# Reading a Binder Interface, One Trial at a Time

The target was the C-terminal domain of an S-adenosyl-L-methionine hydroxide adenosyltransferase from a Chloroflexota bacterium. Enzymes of this family split S-adenosylmethionine with the help of water. Structures and outcomes alike were computed, and every verdict on binding was a forecast drawn from a modelled interface, not a measurement.

Target sequence: MGFPLTDFGEVITSVTTLPLPQPYQAADGSVVGHIIHIDSFGNLITDIKSNDLPQARQAITIEAGEQLIFGLSRTYAEGSGLLALIGSDGYLEIALKEGNASVFLDAQVGDEVRIR

The site was a patch of strands and loops. Target residues L68 and F70 gave it a greasy centre. Around them lay the polar Q58 and T61, the acidic E63, E66 and E78, and the basic R116. The binder was a 93-residue helical protein that met this patch mainly with its fourth and fifth helices.

Starting binder sequence: SSEADDFLRLLKKYQDEYPELAEDPDQFGEFLEIVIRKFFEENGLDDEDIMRAFIENAKKLLSEEDVSRQEVIETLPRRLYLVFLMKRRREAQ

A model of the two together, with the target as the first chain:
């Protein structure tokens, strides 16, 4: 919890926040989102919700860094290599089976993820 | 013509060469794998990991209840365009 914000000489009655970026559809029809969190396993959590995805989920291609991921997995146990799935909070996640996706992709919070 | 058009031409050529494999619904996945591997080889696409992922998902698409064979045929050329785009970006840097 820590100390009240007034410990530094002025009362902060509100936090000025910038609008969080939201996924958007680019001119080429792709959905552009961003990595918003990297979990303790190195999985990448994006701001892309299931409703932002085209209906034919297995026909999508996900571009992250210099890598392509073809279609969605249902669980982390499926497939090999990089995979993408909808996590429990309803957001698109990127993982590396038996590895660390953030290290493999050299990914940071704020990096773009494109749905093609 | 595009890389997508080149893939469709190769697909047609291999349909003529391997008609029994191409016409059997149970073997169409193996047929697509043959064509995809040949396409990667002929076009200098030497990333084994991306080729295996491409083939694996192509077979998965064929097994999906809500994806028709036509949708698979339309999806693969578009994905190949992305594979070429990534290759060209690397070569330009």
């Amino acid at each position: 919890m820590g100390f009240p914000l007034t410990d530094f000489g002025e009362v902060i009655t509100s936090v000025t926040t910038l609008p969080l970026p939201q996924p958007y559809q680019a001119a080429d029809g792709s959905v552009v989102g961003h990595i918003i969190h990297i979990d303790s396993f190195g999985n990448l959590i994006t701001d892309i919700k299931s409703n932002d995805l085209p209906q034919a989920r297995q026909a999508i291609t996900i571009e992250a860094g210099e890598q392509l991921i073809f279609g969605l997995s249902r669980t982390y146990a499926e497939g090999s290599g990089l995979l993408a799935l909808i996590g429990s909070d309803g957001y698109l996640e990127i993982a590396l089976k038996e590895g660390n996706a953030s290290v493999f992709l050299d990914a940071q919070v704020g990096d773009e993820v494109r749905i093609r | 013509s595009s890389e997508a058009d080149d893939f469709l031409r190769l697909l047609k050529k291999y349909q003529d060469e391997y008609p029994e494999l191409a016409e059997d619904p149970d073997q169409f996945g193996e047929f697509l794998e043959i064509v995809i591997r040949k396409f990667f080889e002929e076009n200098g696409l030497d990333d084994e990991d991306i080729m295996r992922a491409f083939i694996e998902n192509a077979k998965k698409l064929l097994s999906e209840e809500d994806v028709s064979r036509q949708e698979v045929i339309e999806t693969l050329p578009r994905r190949l365009y992305l594979v070429f785009l990534m290759k060209r970006r690397r070569e330009a840097q």

In this starting model, binder residues I50, A53, F54 and N57 lay against target F70, while K60 paired with target E78. On helix 5, R79 hydrogen-bonded around target Q58, I60 and T61, L82 and M86 covered the strands, and R89 paired with target E63. This was the first baseline. Each trial changed the baseline of the moment, and a substitution was carried forward only if the prediction improved.

## Trial 1: A53L and R89E

A53, on helix 4, packed against target F70. R89, near the end of helix 5, formed a salt bridge with target E63, though it also sat close to the like-charged R116. With A53L and R89E together, the predicted association with the target seemed to deteriorate, and the baseline stayed as it was.

L53 still packed on F70, but E89 held no steady contact. The modelled hydrogen bond from N57 to F70 and the salt bridge from K60 to E78 also disappeared. A likely reason is charge: R89E put an acid where the target already presented one, E63. The pair was not tested separately.

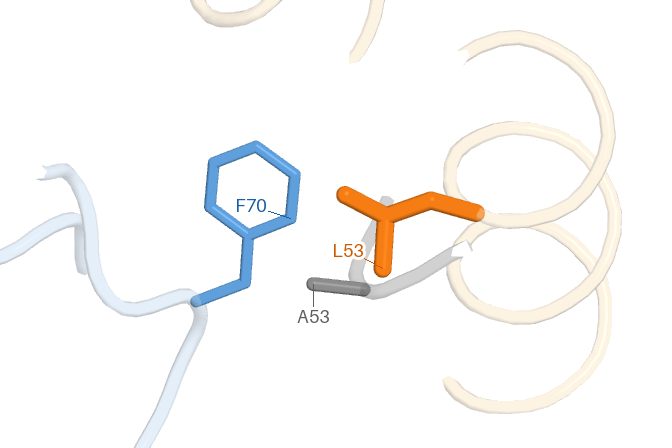
Close-up of A53L beside target F70, with the old side chain in gray, the new one in orange and the target in blue. Here and below, any dashes link polar atoms that lie close in one sampled model; the text follows the consensus of the predictions, so the two can differ.

## Trial 2: I50M, N57Q, T75Y and R79L

I50 packed on target L68 and F70. N57 packed on F70 and hydrogen-bonded to its backbone. T75 rested on A59, and R79 hydrogen-bonded to T61 and to the backbones of Q58 and I60 while also covering F70. Adding these four substitutions was predicted to make binding much weaker, so none was kept.

The model no longer placed the binder with confidence, so there were no new contacts to read. R79L may have contributed, since a leucine side chain cannot hydrogen-bond, but four changes at once left the blame unassigned.

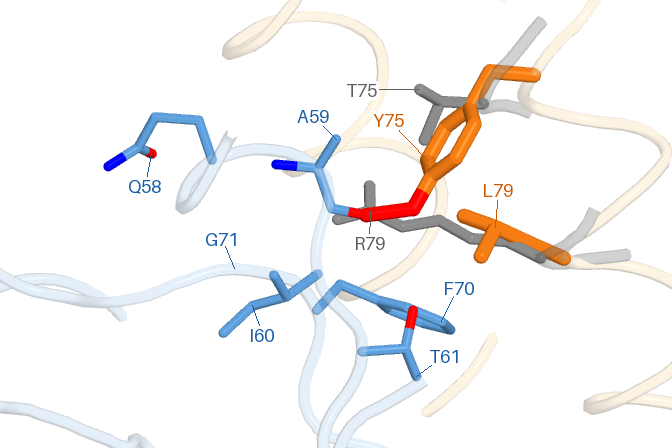
Close-up of R79L and T75Y, with target residues Q58, A59, I60, T61, F70 and G71.

## Trial 3: F54L

F54 sat on helix 4 and packed on target F70. This was a single substitution, so its effect could be read directly. With F54L made, binding was predicted to be better, and L54 joined the baseline.

L54 still packed on F70. Nearby, binder E56 gained hydrogen bonds to the side chain and backbone of target S80 and packed on G79, while L61 lost A59 and E64 lost Q58. Leucine is smaller than phenylalanine yet still hydrophobic, which may have let the helix settle closer to the G79–S80 loop without uncovering F70.

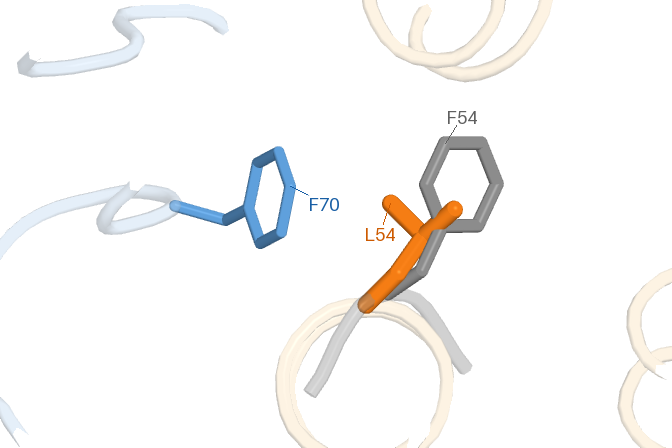
Close-up of F54L beside target F70.

## Trial 4: A53Y and R79I

In the new baseline, A53 still packed on target F70. R79 kept its hydrogen bonds to T61 and to the backbones of Q58 and I60, and packed on A59 and F70. A53Y with R79I was worth a look because the pair was predicted to impair binding severely. The baseline did not change.

Again the model gave no trustworthy placement. Isoleucine, like leucine, has no side-chain group for hydrogen bonding, which may be part of the story. Tyrosine is also far bulkier than alanine, and the trial could not separate the two.

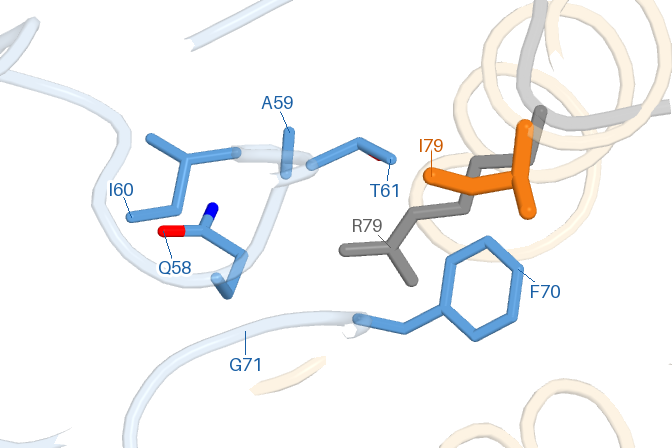
Close-up of R79I, laid onto the earlier design's pose, with target residues Q58, A59, I60, T61, F70 and G71.

## Trial 5: L54S and E56Q

L54 covered target F70, and E56 held S80 through hydrogen bonds while packing on G79. With L54S and E56Q, the predicted association seemed to deteriorate badly, and both substitutions were dropped.

No reliable arrangement emerged from the model. Serine is small and polar, so it probably made a poor partner for the aromatic F70. E56Q removed a negative charge, but its own share of the loss could not be isolated.

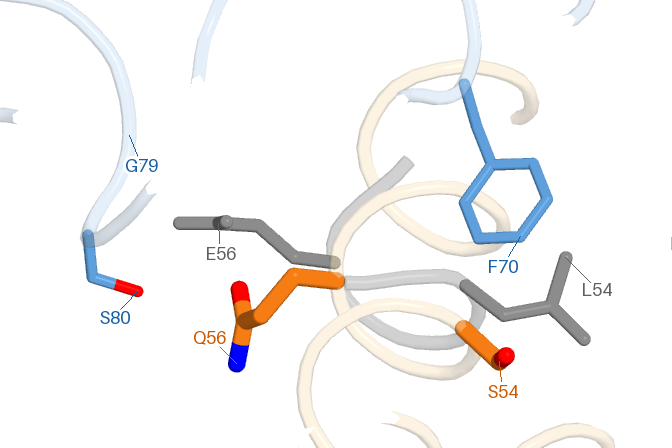
Close-up of E56Q and L54S, laid onto the earlier design's pose, with target residues F70, G79 and S80.

## Trial 6: V83A

V83, on helix 5, made only marginal contact with target L68 and F70. Adding V83A was predicted to make binding no different, and the baseline kept its valine.

A83 stayed at the margin of L68. Elsewhere, E56 no longer packed on G79, nor M86 on Q67. The old side chain had contributed little contact, so there was probably little to lose by shortening it.

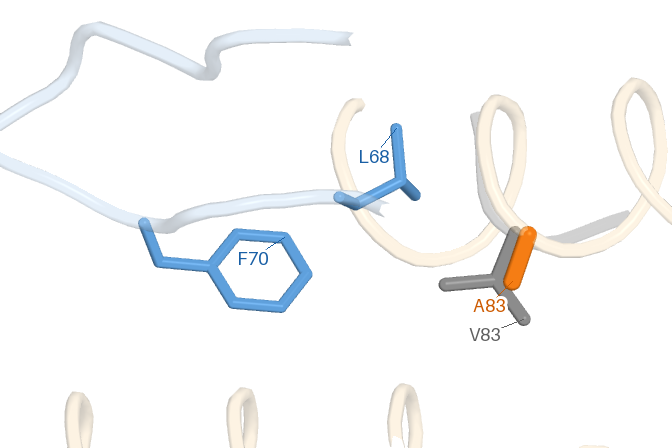
Close-up of V83A, with target residues L68 and F70.

## Trial 7: L54F, K60R, R78M and R89S

L54F restored the starting side chain against target F70. K60 formed a salt bridge with E78 and a hydrogen bond to the backbone of L72. R78 only grazed R116, and R89 paired with E63. With all four made, binding was predicted to be far poorer, and the baseline stood.

F54 packed on F70 as before, but R60 made only slight contact around Q58, F70, G71 and L72. M78 and S89 touched nothing steadily. E56 lost G79 and its bond to the S80 backbone, and R90 lost a salt bridge with E66. The likeliest reason is the loss of charge pairing, although arginine at 60 kept the positive charge and still missed E78.

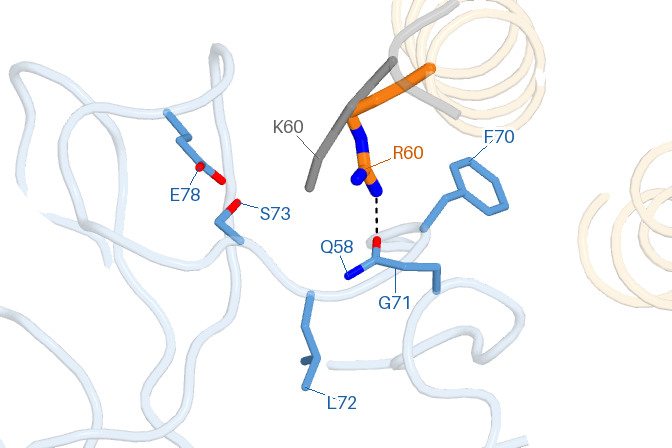
Close-up of K60R, with target residues Q58, F70, G71, L72, S73 and E78.

## Trial 8: E56R, L61E, R79Q and Q93E

E56 bonded to target S80 and packed on G79, L61 packed on Q58, R79 held its hydrogen-bond network, and Q93 lay at the edge of E66. This set was worth a look because it was predicted to impair binding. The baseline remained.

R56 kept one hydrogen bond to S80, and E61 still packed on Q58. Q79 kept F70 and the Q58 backbone but lost I60 and T61. E93 now faced the like-charged E66. E64 gained a salt bridge with target R74, and V67 packed on Q58, while N57 lost its hydrogen bond to F70. Fewer hydrogen bonds from position 79 may have mattered, but the trial did not isolate them.

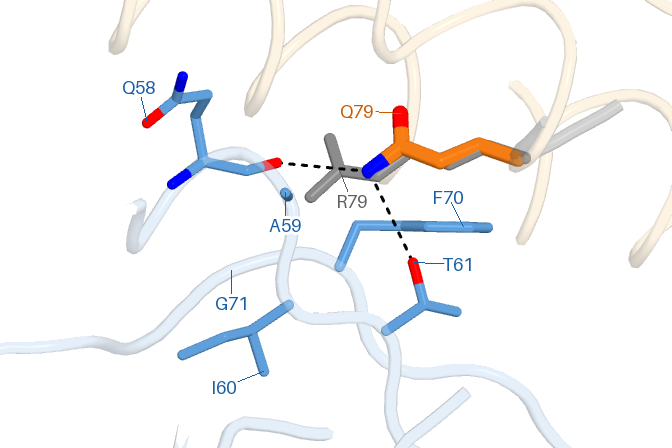
Close-up of R79Q, with target residues Q58, A59, I60, T61, F70 and G71.

## Trial 9: D47N and L80V

Neither D47, in a loop before helix 4, nor L80, on helix 5, had a steady target contact. With D47N and L80V, the predicted association seemed to improve, and both entered the baseline.

N47 hydrogen-bonded to the backbone of target E66, while V80 still touched nothing. I50 gained packing on Q67 and E56 on S80; T75 lost A59, and R90 lost its hydrogen bond to E66. Removing a negative charge close to acidic E66 probably helped, though L80V was never tested alone.

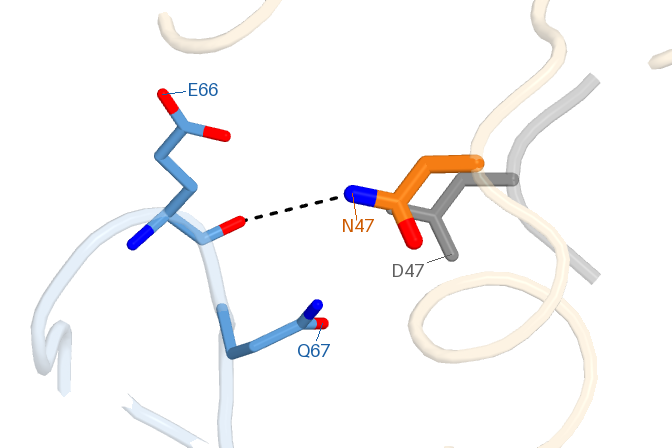
Close-up of D47N, with target residues E66 and Q67.

## Trial 10: I50V, E56Q, R79L and L85E

I50 packed on target Q67, L68 and F70. E56 held S80 and packed on G79, R79 hydrogen-bonded around Q58, I60 and T61, and L85 lay at the fringe of R116. Adding this set was predicted to make binding much weaker, and nothing was carried forward.

The modelled complex was too uncertain to yield contacts. R79L once more removed a hydrogen-bonding side chain, a plausible contributor among four.

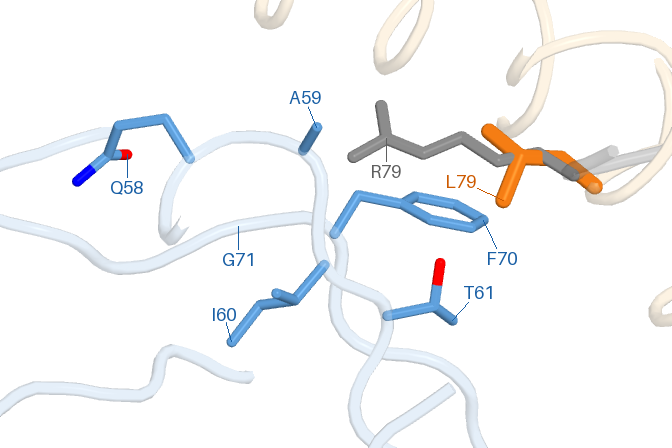
Close-up of R79L, with target residues Q58, A59, I60, T61, F70 and G71.

## Trial 11: R78N and M86L

R78 barely reached target R116, while M86 packed on E63, E66 and L68. With R78N and M86L made, binding was predicted to be comparable, so the baseline stayed.

N78 had no steady contact. L86 packed on E63, Q67 and L68, and R90 gained packing on E66. Methionine and leucine are both sizeable hydrophobic side chains, which probably explains the easy exchange.

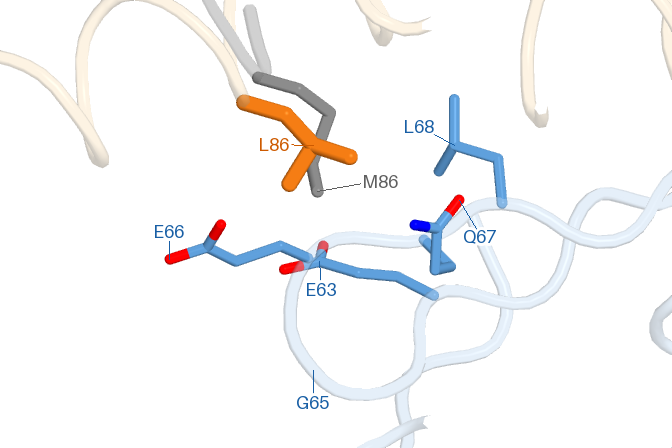
Close-up of M86L, with target residues E63, G65, E66, Q67 and L68.

## Trial 12: I34G

I34 sat on helix 3, away from the target. I34G was worth a look because it was not predicted to move binding. The isoleucine stayed in the baseline.

G34 touched nothing either, which fits the result. This said nothing about folding, where a glycine inside a helix could still carry a cost.

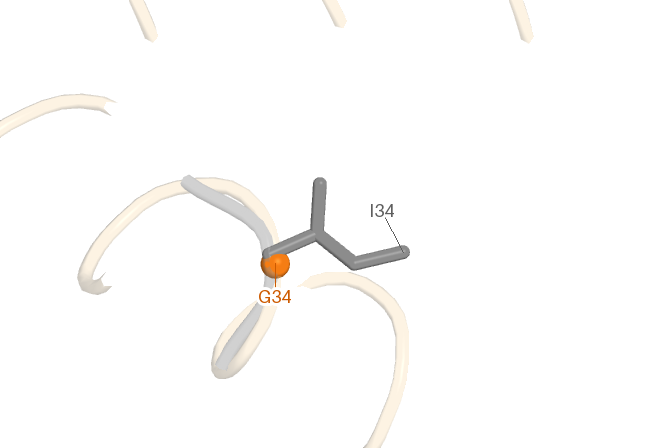
Close-up of I34G, where no target residue is close enough to be drawn.

## Trial 13: D49Y and R79Q

D49, early in helix 4, lay at the edge of target Q67 and F104. R79 still carried its hydrogen bonds and its packing on F70. With D49Y and R79Q, the predicted association seemed to deteriorate, and neither was kept.

Y49 gained plenty: packing on target Q67, G81, L82 and F104, and a hydrogen bond to the L82 backbone. But Q79 kept only F70, N47 lost E66, I50 lost Q67 and E56 no longer packed on S80. The new contacts probably did not repay the lost ones.

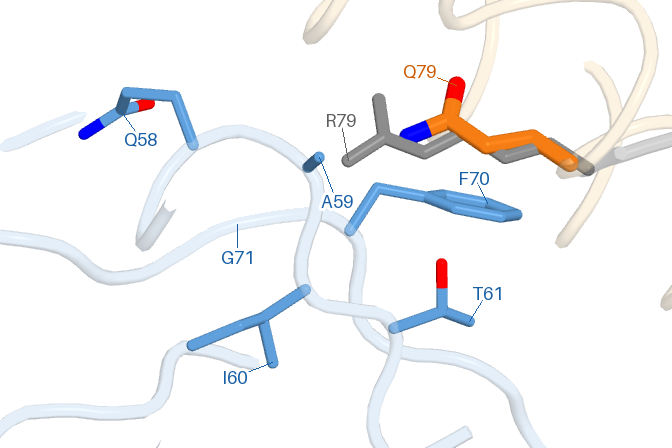
Close-up of R79Q, with target residues Q58, A59, I60, T61, F70 and G71.

## Trial 14: N57F, R78N, R79Q and L82D

N57 packed on target F70 and bonded to its backbone, R78 was marginal near R116, and R79 had its usual network. L82 packed on T61 and R116. Adding these four was predicted to make binding tighter, and all became part of the baseline.

F57 packed on A59 and F70, and Q79 kept F70 alone. N78 came only marginally near R57. D82 formed salt bridges with R57 and R116 and a hydrogen bond to T61. V83 now packed on L68, L85 on R116 and R89 on R114, while L61 lost Q58. An acid between two target arginines is the most natural explanation, but the four arrived together.

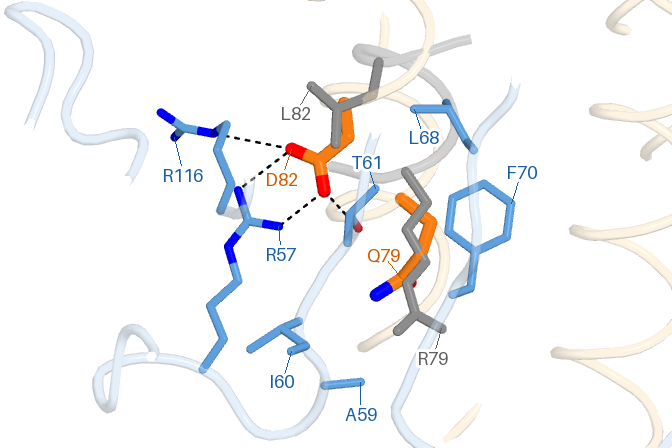
Close-up of R79Q and L82D, with target residues R57, A59, I60, T61, L68, F70 and R116.

## Trial 15: V83Y

V83 now packed on target L68. With V83Y made, binding was predicted to be comparable, and the valine stayed.

Y83 packed on L68 too. The larger aromatic ring brought no additional contact, which may be why nothing shifted.

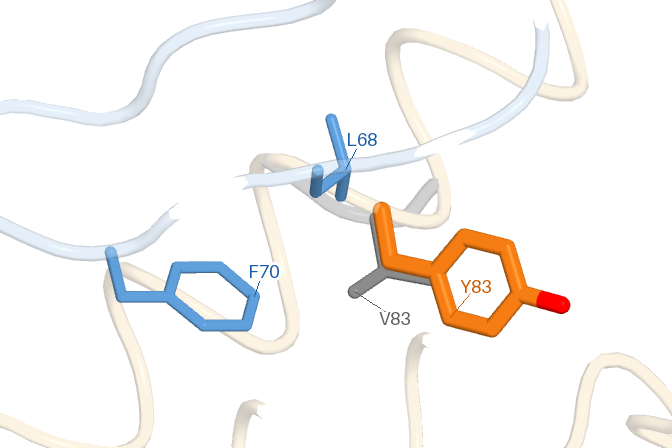
Close-up of V83Y, with target residues L68 and F70.

## Trial 16: I50V and F57W

I50 packed on target Q67, L68 and F70, and F57 on A59 and F70. I50V with F57W was worth a look because the pair was not predicted to move binding. The baseline was unchanged.

V50 kept Q67 and L68 but lost F70. W57 kept F70, lost A59 and gained a hydrogen bond to the Q58 backbone, while D82 also packed on R116. Small losses and gains probably cancelled.

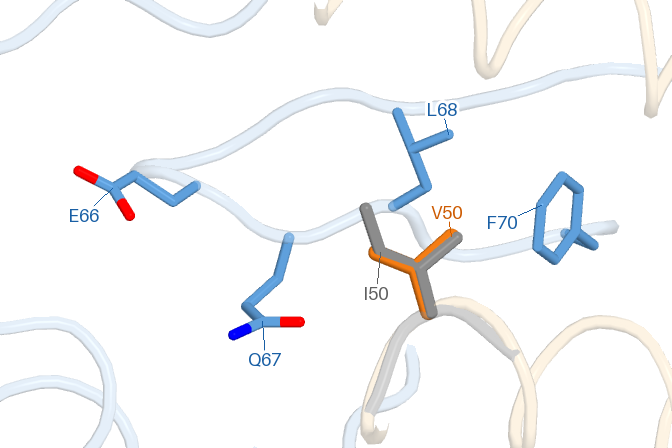
Close-up of I50V, with target residues E66, Q67, L68 and F70.

## The best design

The overall best was the design from trial 14, predicted to bind far better than the start. It combined F54L, D47N, L80V, N57F, R78N, R79Q and L82D.

Final binder sequence: SSEADDFLRLLKKYQDEYPELAEDPDQFGEFLEIVIRKFFEENGLDNEDIMRALIEFAKKLLSEEDVSRQEVIETLPNQVYDVFLMKRRREAQ

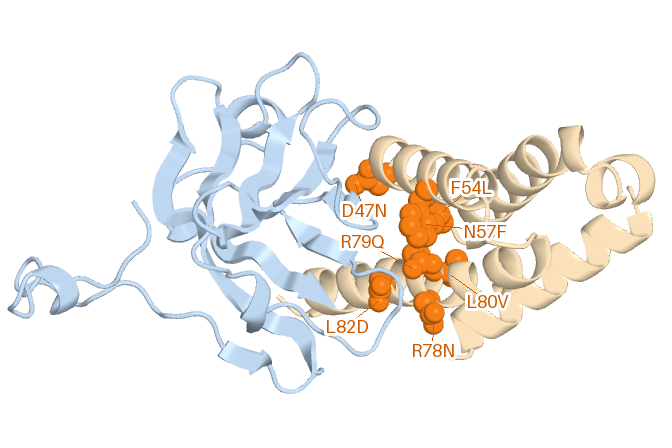
The whole final complex, with the target in pale blue, the binder in pale orange and the side chains that differ from the start as orange spheres.

## What this target wants from a binder

The predictions favored a hydrophobic helix 4 over target F70 and L68. Position 54 gave the clearest lesson, because F54L was tested alone: leucine was preferred to phenylalanine, and serine appeared only in a failed pair. Position 50 suited isoleucine, with valine tolerated in one pair. Alanine served at 53, where larger residues appeared only in losing sets. An aromatic residue at 57 looked favorable, but always in company.

Around that centre, charge had to match. The predictions favored lysine at 60 facing E78, arginine at 89 facing E63, and, less certainly, aspartate at 82 facing R57 and R116. Glutamate at 56 suited S80, and asparagine at 47 suited the E66 backbone.

Position 79 depended on its surroundings. Leucine and isoleucine appeared only in sets that failed badly, while glutamine sat in two losing sets and one winning one. Position 83 was forgiving, accepting alanine, valine or tyrosine, and 86 took methionine or leucine.

What the predictions advised against was placing acids beside E63 or E66, putting a small polar residue over F70, and giving up several polar anchors at once.